Designing a nanobody against a Phycisphaerales transcriptional repressor

The target, a transcriptional repressor from Phycisphaerales or possibly one domain of it, has this sequence: MRIDYHNHMAQRSRYTDEILRVVSDAGRPVSVDEIRDALRESGVGTATVYRVVNNCVEGGKLKKVELPNAAARFEPADLPHHHHFECDSCRKVYDVPGCAQGVADLAPEGFEVSQHEILLKGTCPECQEASV

The starting binder is a nanobody (VHH): EVQLVESGGGLVQPGGSLRLSCTASGMIYGYYTTGWYRQAPGNQRELAATISSAGLTKYADSVKGRFTISRDKNTVYLQMNSLKPEDTAVYYCHLSLKYYGGKEEDYWGQGTQVTVSS

Predicted complex (target, then binder):
Amino acid sequence: MRIDYHNHMAQRSRYTDEILRVVSDAGRPVSVDEIRDALRESGVGTATVYRVVNNCVEGGKLKKVELPNAAARFEPADLPHHHHFECDSCRKVYDVPGCAQGVADLAPEGFEVSQHEILLKGTCPECQEASV
Amino acid sequence: EVQLVESGGGLVQPGGSLRLSCTASGMIYGYYTTGWYRQAPGNQRELAATISSAGLTKYADSVKGRFTISRDKNTVYLQMNSLKPEDTAVYYCHLSLKYYGGKEEDYWGQGTQVTVSS
């Protein structure tokens, strides 16, 4: 009789709510390392956080934010349409609300746009103040 | 500015059911938690049920198994089954928005009366 899958499912359920709480409270997309650091007293490991967040993405609770040449970030799935800003100094990622007017109109005539993603890069206010 | 419009309150007999709804207009982007708090006469306002943008639900112990919170787009619903006289209260829709840097905004509905009486 195979009973180890019940223990495995219970273990993932135990960490899932804690990880979802960290992501829900962050106010911005967060990395696996940031989630683990927020939960360091629980003893959860990086590999477990990685598996749980990916399961939550597959289950539609989280959205994965892919970045060029950087670790992915994770945010709640049920957010209005938005884009992202990455700080070049601290590497934190922030949500950019709204949509730029006319983005779909950048496509050549006759092309139908099905999706777009905007990533802004620069220096966040906190890092600007630190460089004074 | 976000405005919250509640509906679904009323008078019901013990054991009955009601469904509350709350629609947010002009929602401003943010990590959110939304749901209902309730206040009976002479008591402090208390959490009844909430749901976050990541689907995390929280219920008061007194309503677990009887109330179900759900969300569809900009509307949050509270299905209240097996109602008891102690569920009599004004139910307030609540929306909490969290931003980078710990800034929070809270919005409240006007409240809808739920009365459970034989």
């Amino acid at each position: 009789m195979r009973i180890d899958y019940h223990n495995h499912m219970a273990q993932r359920s135990r960490y899932t709510d804690e990880i979802l709480r960290v992501v829900s409270d962050a106010g911005r997309p967060v990395s696996v390392d940031e989630i683990r650091d927020a939960l360091r007293e629980s003893g959860v490991g990086t590999a477990t956080v990685y598996r749980v967040v990916n399961n939550c993405v597959e289950g539609g609770k989280l959205k994965k934010v892919e970045l060029p040449n950087a670790a992915a970030r994770f945010e709640p799935a049920d957010l209005p349409h938005h884009h992202h800003f990455e700080c070049d100094s601290c590497r934190k990622v922030y949500d950019v609300p709204g949509c730029a007017q006319g983005v779909a109109d950048l496509a050549p005539e006759g092309f139908e746009v099905s999706q777009h993603e905007i990533l802004l890069k620069g220096t966040c206010p906190e890092c600007q103040e630190a460089s004074v | 500015e976000v405005q919250l419009v509640e509906s679904g309150g009323g008078l019901v007999q013990p054991g009955g059911s009601l469904r509350l709804s709350c629609t947010a207009s002009g929602m401003i982007y943010g990590y959110y938690t939304t749901g209902w708090y309730r206040q009976a006469p002479g008591n402090q306002r208390e959490l009844a049920a909430t749901i976050s943008s990541a689907g995390l639900t929280k219920y008061a112990d007194s309503v677990k198994g009887r109330f179900t919170i759900s969300r569809d787009k900009n509307t949050v619903y509270l299905q209240m089954n097996s109602l008891k006289p102690e569920d009599t209260a004004v139910y307030y829709c609540h929306l909490s928005l969290k931003y980078y840097g710990g800034k929070e905004e809270d919005y409240w509905g006007q409240g809808t009366q739920v009365t459970v009486s034989s």

The site runs from a target helix carrying D17, R21 and S24, through the loop at G27 and R28, to P76, D78 and L79 and the strand residues Y94, D95 and P97. The nanobody meets it mainly with its three binding loops, CDR1, CDR2 and CDR3. Residues are numbered sequentially along each chain, without an antibody numbering scheme. All structures and binding outcomes here are computed predictions, with no laboratory measurement behind them. Each candidate makes one swap in the running best and is compared with it.

What does reversing a charge in CDR2 with K58→D do? The candidate ranks better and becomes the running best. The binder's lysine has no stable contact with the target, whereas aspartate forms a salt bridge with target R21. Placing a negative charge near that arginine, in place of a positive one, probably accounts for the gain.

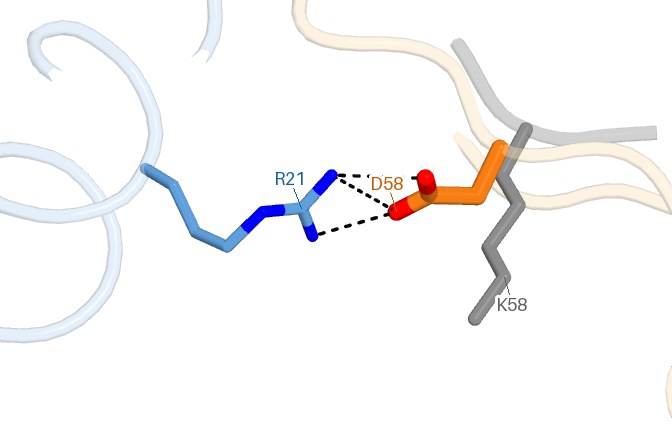
K58→D is shown with target R21, with the old side chain in gray, the new one in orange and the target in blue. Here and below, any dashes link polar atoms that lie close in one sampled model; the text follows the consensus of the predictions, so the two can differ.

How does Y29→L fare in CDR1? It ranks far worse and is dropped. The binder's tyrosine rests against target P97, and with leucine the complex can no longer be modelled with confidence. Aromatic rings stack well on proline, and a shorter, branched side chain may be unable to stand in.

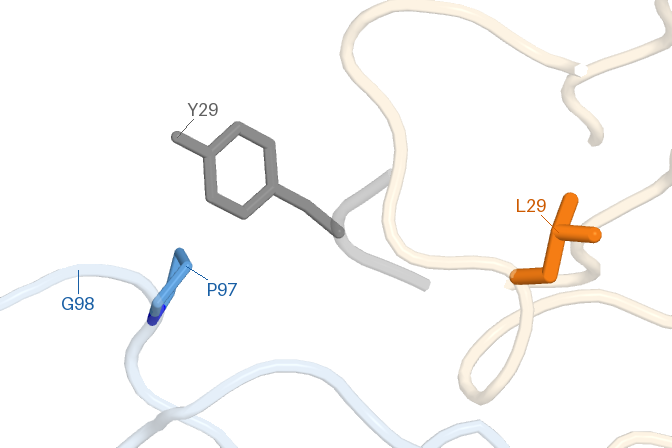
Y29→L is laid onto the earlier design's pose, near target P97 and G98.

What about Y31→V, further along the same loop? This candidate ranks far lower, so tyrosine stays. Binder Y31 lies against target S24, A26, G27, R28, P76 and L79, and hydrogen bonds to the backbone of R28. No reliable binding arrangement emerges with valine, which is presumably too short to fill this space and has no side-chain group for hydrogen bonding.

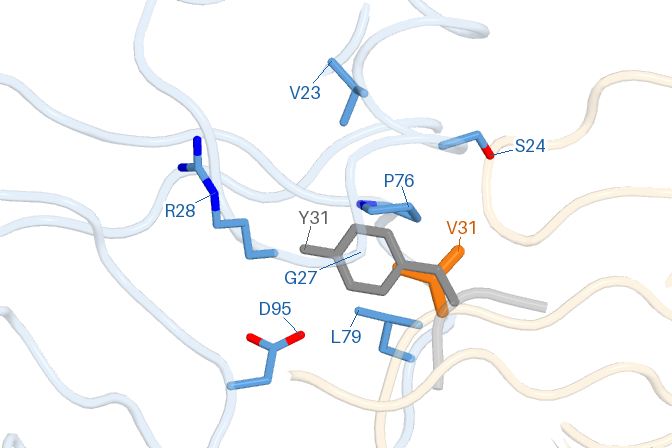
Y31→V is shown with target residues including S24, G27, R28, P76 and L79.

And if the swap is Y31→H? The ranking is about level, and the running best is unchanged. Histidine keeps most of the tyrosine's packing and hydrogen bonds to the target backbone at V23, S24, G27 and R28. It loses touch with target L79, which binder Y32 picks up. A flat ring with polar atoms seems to be what the two residues usefully share.

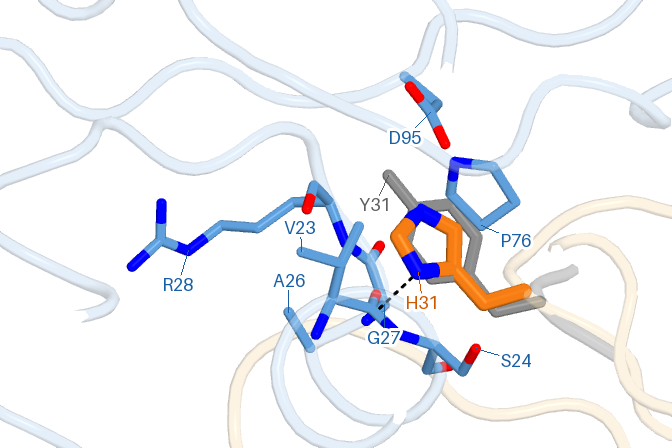
Y31→H is shown with target residues including V23, S24, G27, R28 and P76.

Does E104→S in CDR3 make a difference? It ranks higher and is carried forward. Neither the binder's glutamate nor the serine holds a lasting contact with the target, so the contacts do not explain the improvement.

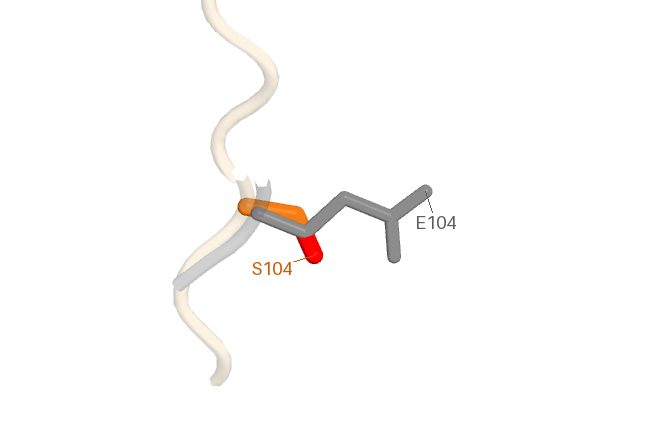
E104→S is shown alone, with no target residue close enough to draw.

What comes of putting a positive charge into CDR1 with Y32→K? The candidate ranks about the same and is not kept. Binder Y32 packs against target D78 and hydrogen bonds to its side chain and backbone, while lysine finds no regular partner despite that acid being close by. Elsewhere, binder Y29 gains contacts with target P80 and D95, and binder G101 forms a backbone hydrogen bond with target G27. Binder S53 loses its bond to target D78, and binder Y100 leaves target R28 and Y94. These gains and losses may roughly cancel.

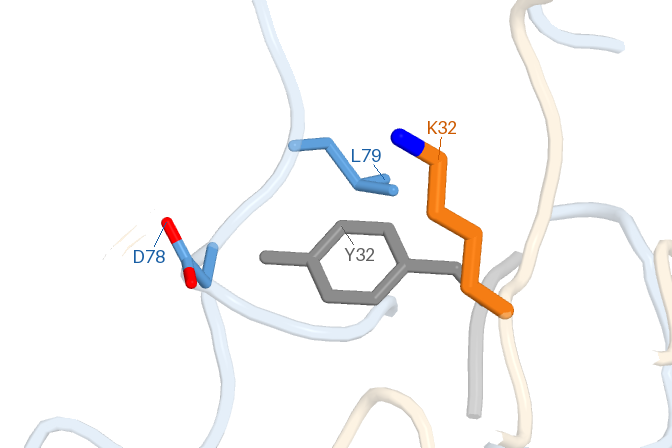
Y32→K is shown with target D78 and L79.

What happens when S52→A removes a hydroxyl from CDR2? The design ranks far worse, and serine is retained. Binder S52 hydrogen bonds to target S24, whereas alanine only grazes target D78. The neighbours rearrange too: binder S53 and A54 make new backbone hydrogen bonds to target S24 and D78 respectively, but binder Y32 and S53 each lose a bond to D78. The hydroxyl appears to help seat the loop against the helix.

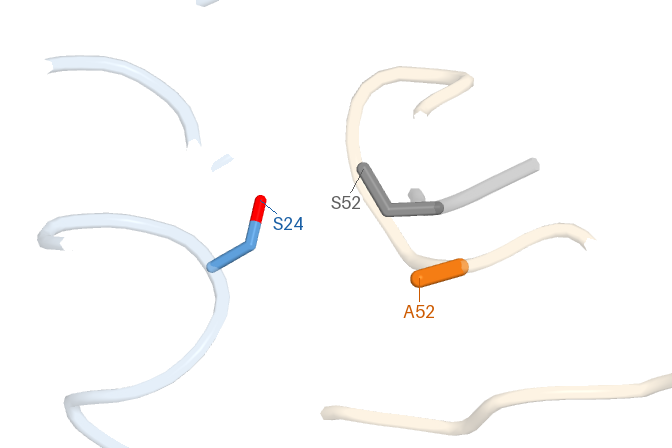
S52→A is shown with target S24.

How does the same loop respond to G55→N? This swap ranks far lower and is discarded. The binder's glycine has no persistent target contact, and asparagine adds one with target K61. Binder K98 also gains a hydrogen bond to the backbone of target D25, but binder Y31 loses target A26 and binder Y100 loses target R28. Glycine allows backbone angles that are costly for other residues, so the loop may need it to keep its shape.

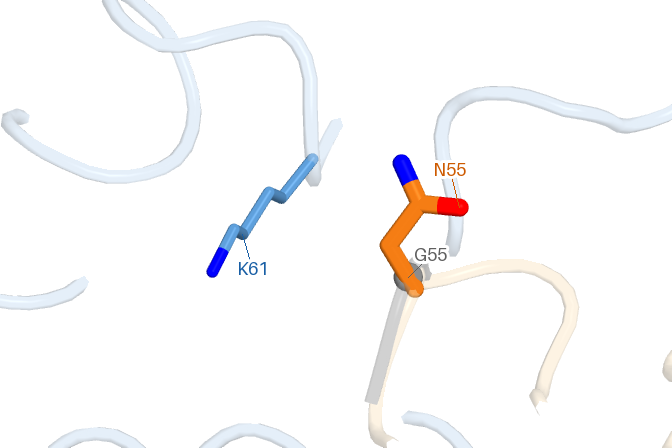
G55→N is shown with target K61.

Where does S53→G, also in CDR2, leave the design? It ranks much as before, so the running best stands. Glycine keeps the binder serine's backbone hydrogen bond to target D78, which needs no side chain, and gives up the packing against target P76. The serine side chain seems to bring little net benefit.

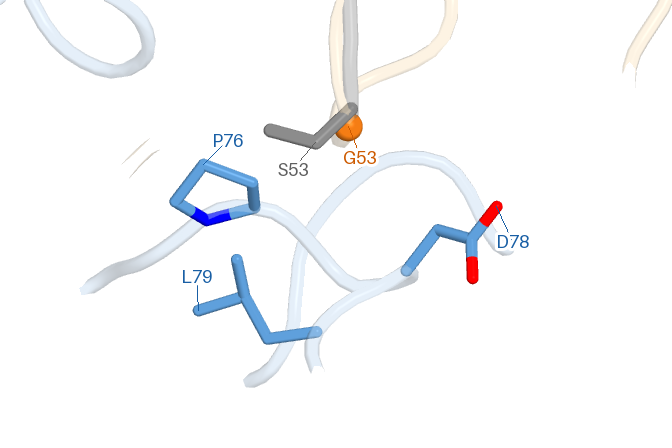
S53→G is shown with target P76, D78 and L79.

Back in CDR1, what does Y31→I do? It ranks far worse and is set aside. The binder tyrosine's broad contact, from target S24 and R28 across to P76 and L79, gives way to an uncertain placement of the nanobody. Isoleucine is larger than valine but likewise nonpolar and branched near the backbone, which suggests that hydrophobic bulk cannot replace the ring.

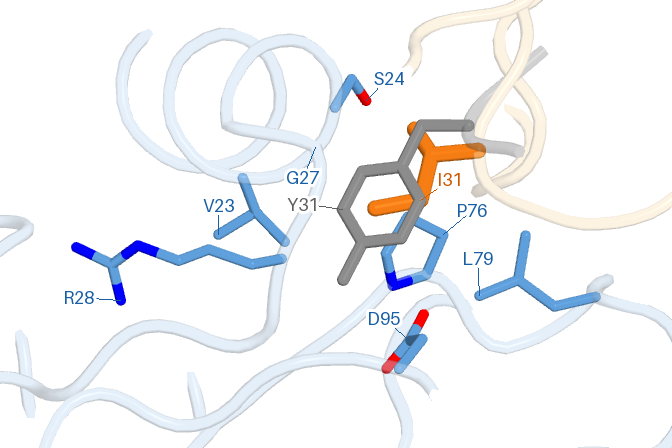
Y31→I is laid onto the earlier design's pose, with target residues including S24, R28, P76 and L79.

How does S53→A compare? It ranks better and becomes the running best. The binder's alanine keeps the contact with target P76 and adds one with target S24, though the backbone bond to D78 goes. Binder Y29 now reaches target P80 and hydrogen bonds to target H82 and D95. In exchange, binder Y32 loses a hydrogen bond to target D78, framework R71 loses its salt bridge to the same residue, and binder L56 leaves target L20. A methyl group may suit this gap better than either serine's polar side chain or glycine's empty space, letting the nanobody settle slightly differently.

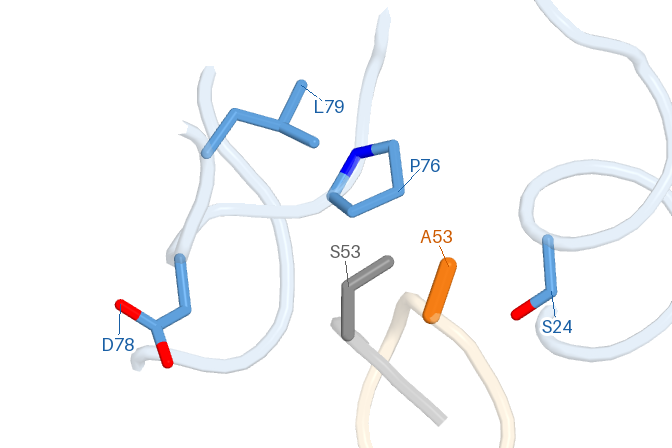
S53→A is shown with target S24, P76, D78 and L79.

What is the effect of an acid in CDR1, with Y31→D? The candidate ranks far lower and is not adopted. Where the binder's tyrosine covers the target loop around G27 and R28, aspartate yields no dependable model of the complex. It is short and charged, and probably pairs poorly with backbone carbonyl oxygens. Since histidine is tolerated while valine, isoleucine and aspartate are not, this position appears to need an aromatic ring that can donate a hydrogen bond.

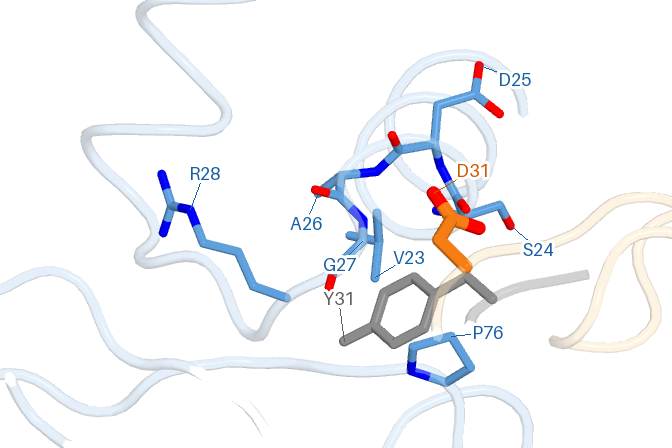
Y31→D is laid onto the earlier design's pose, with target V23 through R28 and P76.

What does Y99→L change in CDR3? The design ranks higher, and the swap is kept. The binder's tyrosine only brushes target G27, and leucine is similarly light on target D25, A26 and G27. The clearer change is next door, where binder Y100 gains packing against target R28. Leucine may therefore help indirectly, through the way the loop presents its neighbour.

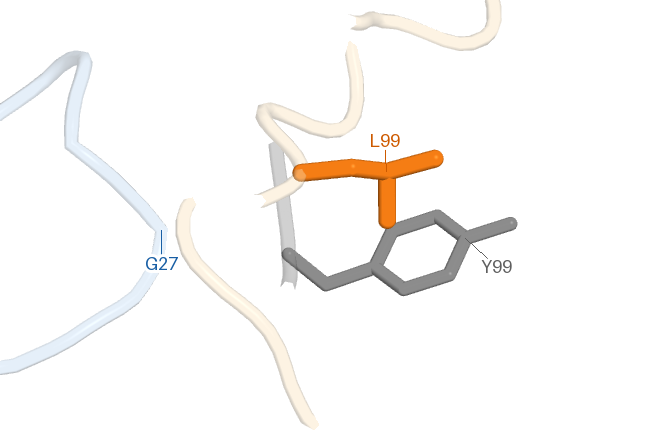
Y99→L is shown with target G27.

And that neighbour, with Y100→M? This candidate ranks far worse, leaving the running best as it is. Binder Y100 contacts target R28 and Y94, while methionine keeps only Y94. Binder Y29 also loses its packing against target L79 and P80 and its hydrogen bond to target H82. A rigid ring that can lie against both an arginine and a tyrosine may steady this side of the interface in a way flexible methionine cannot.

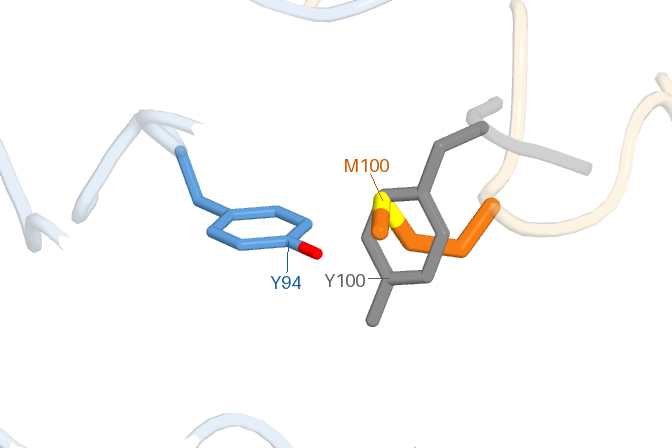
Y100→M is shown with target Y94, with the old binder laid onto the new pose.

How does L56→H in CDR2 turn out? It ranks far lower, and leucine stays. Binder L56 lies against target D17 and R21 on the helix, and histidine leaves the nanobody without a well-defined position. Although those target residues are charged, leucine probably rests on their carbon stems, which a polar ring may fit poorly.

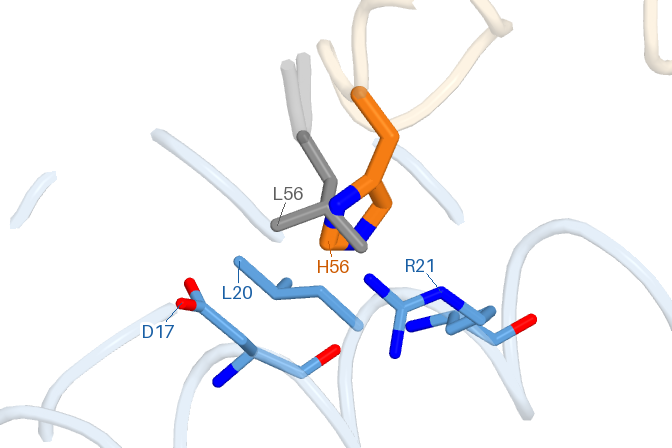
L56→H is shown with target D17, L20 and R21.

The best design overall carries S53→A/K58→D/Y99→L/E104→S. It ranks far better than the start, and its interface is predicted with confidence.

Its sequence is: EVQLVESGGGLVQPGGSLRLSCTASGMIYGYYTTGWYRQAPGNQRELAATISAAGLTDYADSVKGRFTISRDKNTVYLQMNSLKPEDTAVYYCHLSLKLYGGKSEDYWGQGTQVTVSS

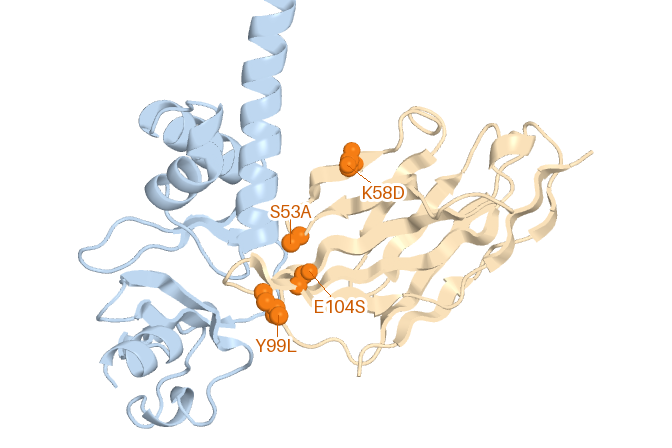
The final complex is shown with the target in pale blue, the binder in pale orange and the side chains that differ from the start as orange spheres.

For this target, the predictions favor aromatic side chains at three binder positions. Y29 covers the target patch of L79, P80, H82, D95 and P97, hydrogen bonding to H82 and D95. Position 31, between the target's G27–R28 loop and P76, needs a ring that can hydrogen bond to the backbone, either tyrosine or histidine. Y100 spans target R28 and Y94.

In the binder's CDR2, the predictions favor serine at 52 to bond with target S24, alanine at 53 against target S24 and P76, glycine at 55, and leucine at 56 against target D17 and R21. Aspartate is preferred to lysine at 58, although its salt bridge to target R21 is not among the final design's modelled contacts. Binder L99 and S104 are also favored despite little or no direct contact, while binder position 32 accepts lysine without gain.

The changes predicted to cost most, and so to avoid, are replacing the rings at binder positions 29, 31 and 100 with non-aromatic side chains, removing the hydroxyl at 52, and putting asparagine at 55 or histidine at 56.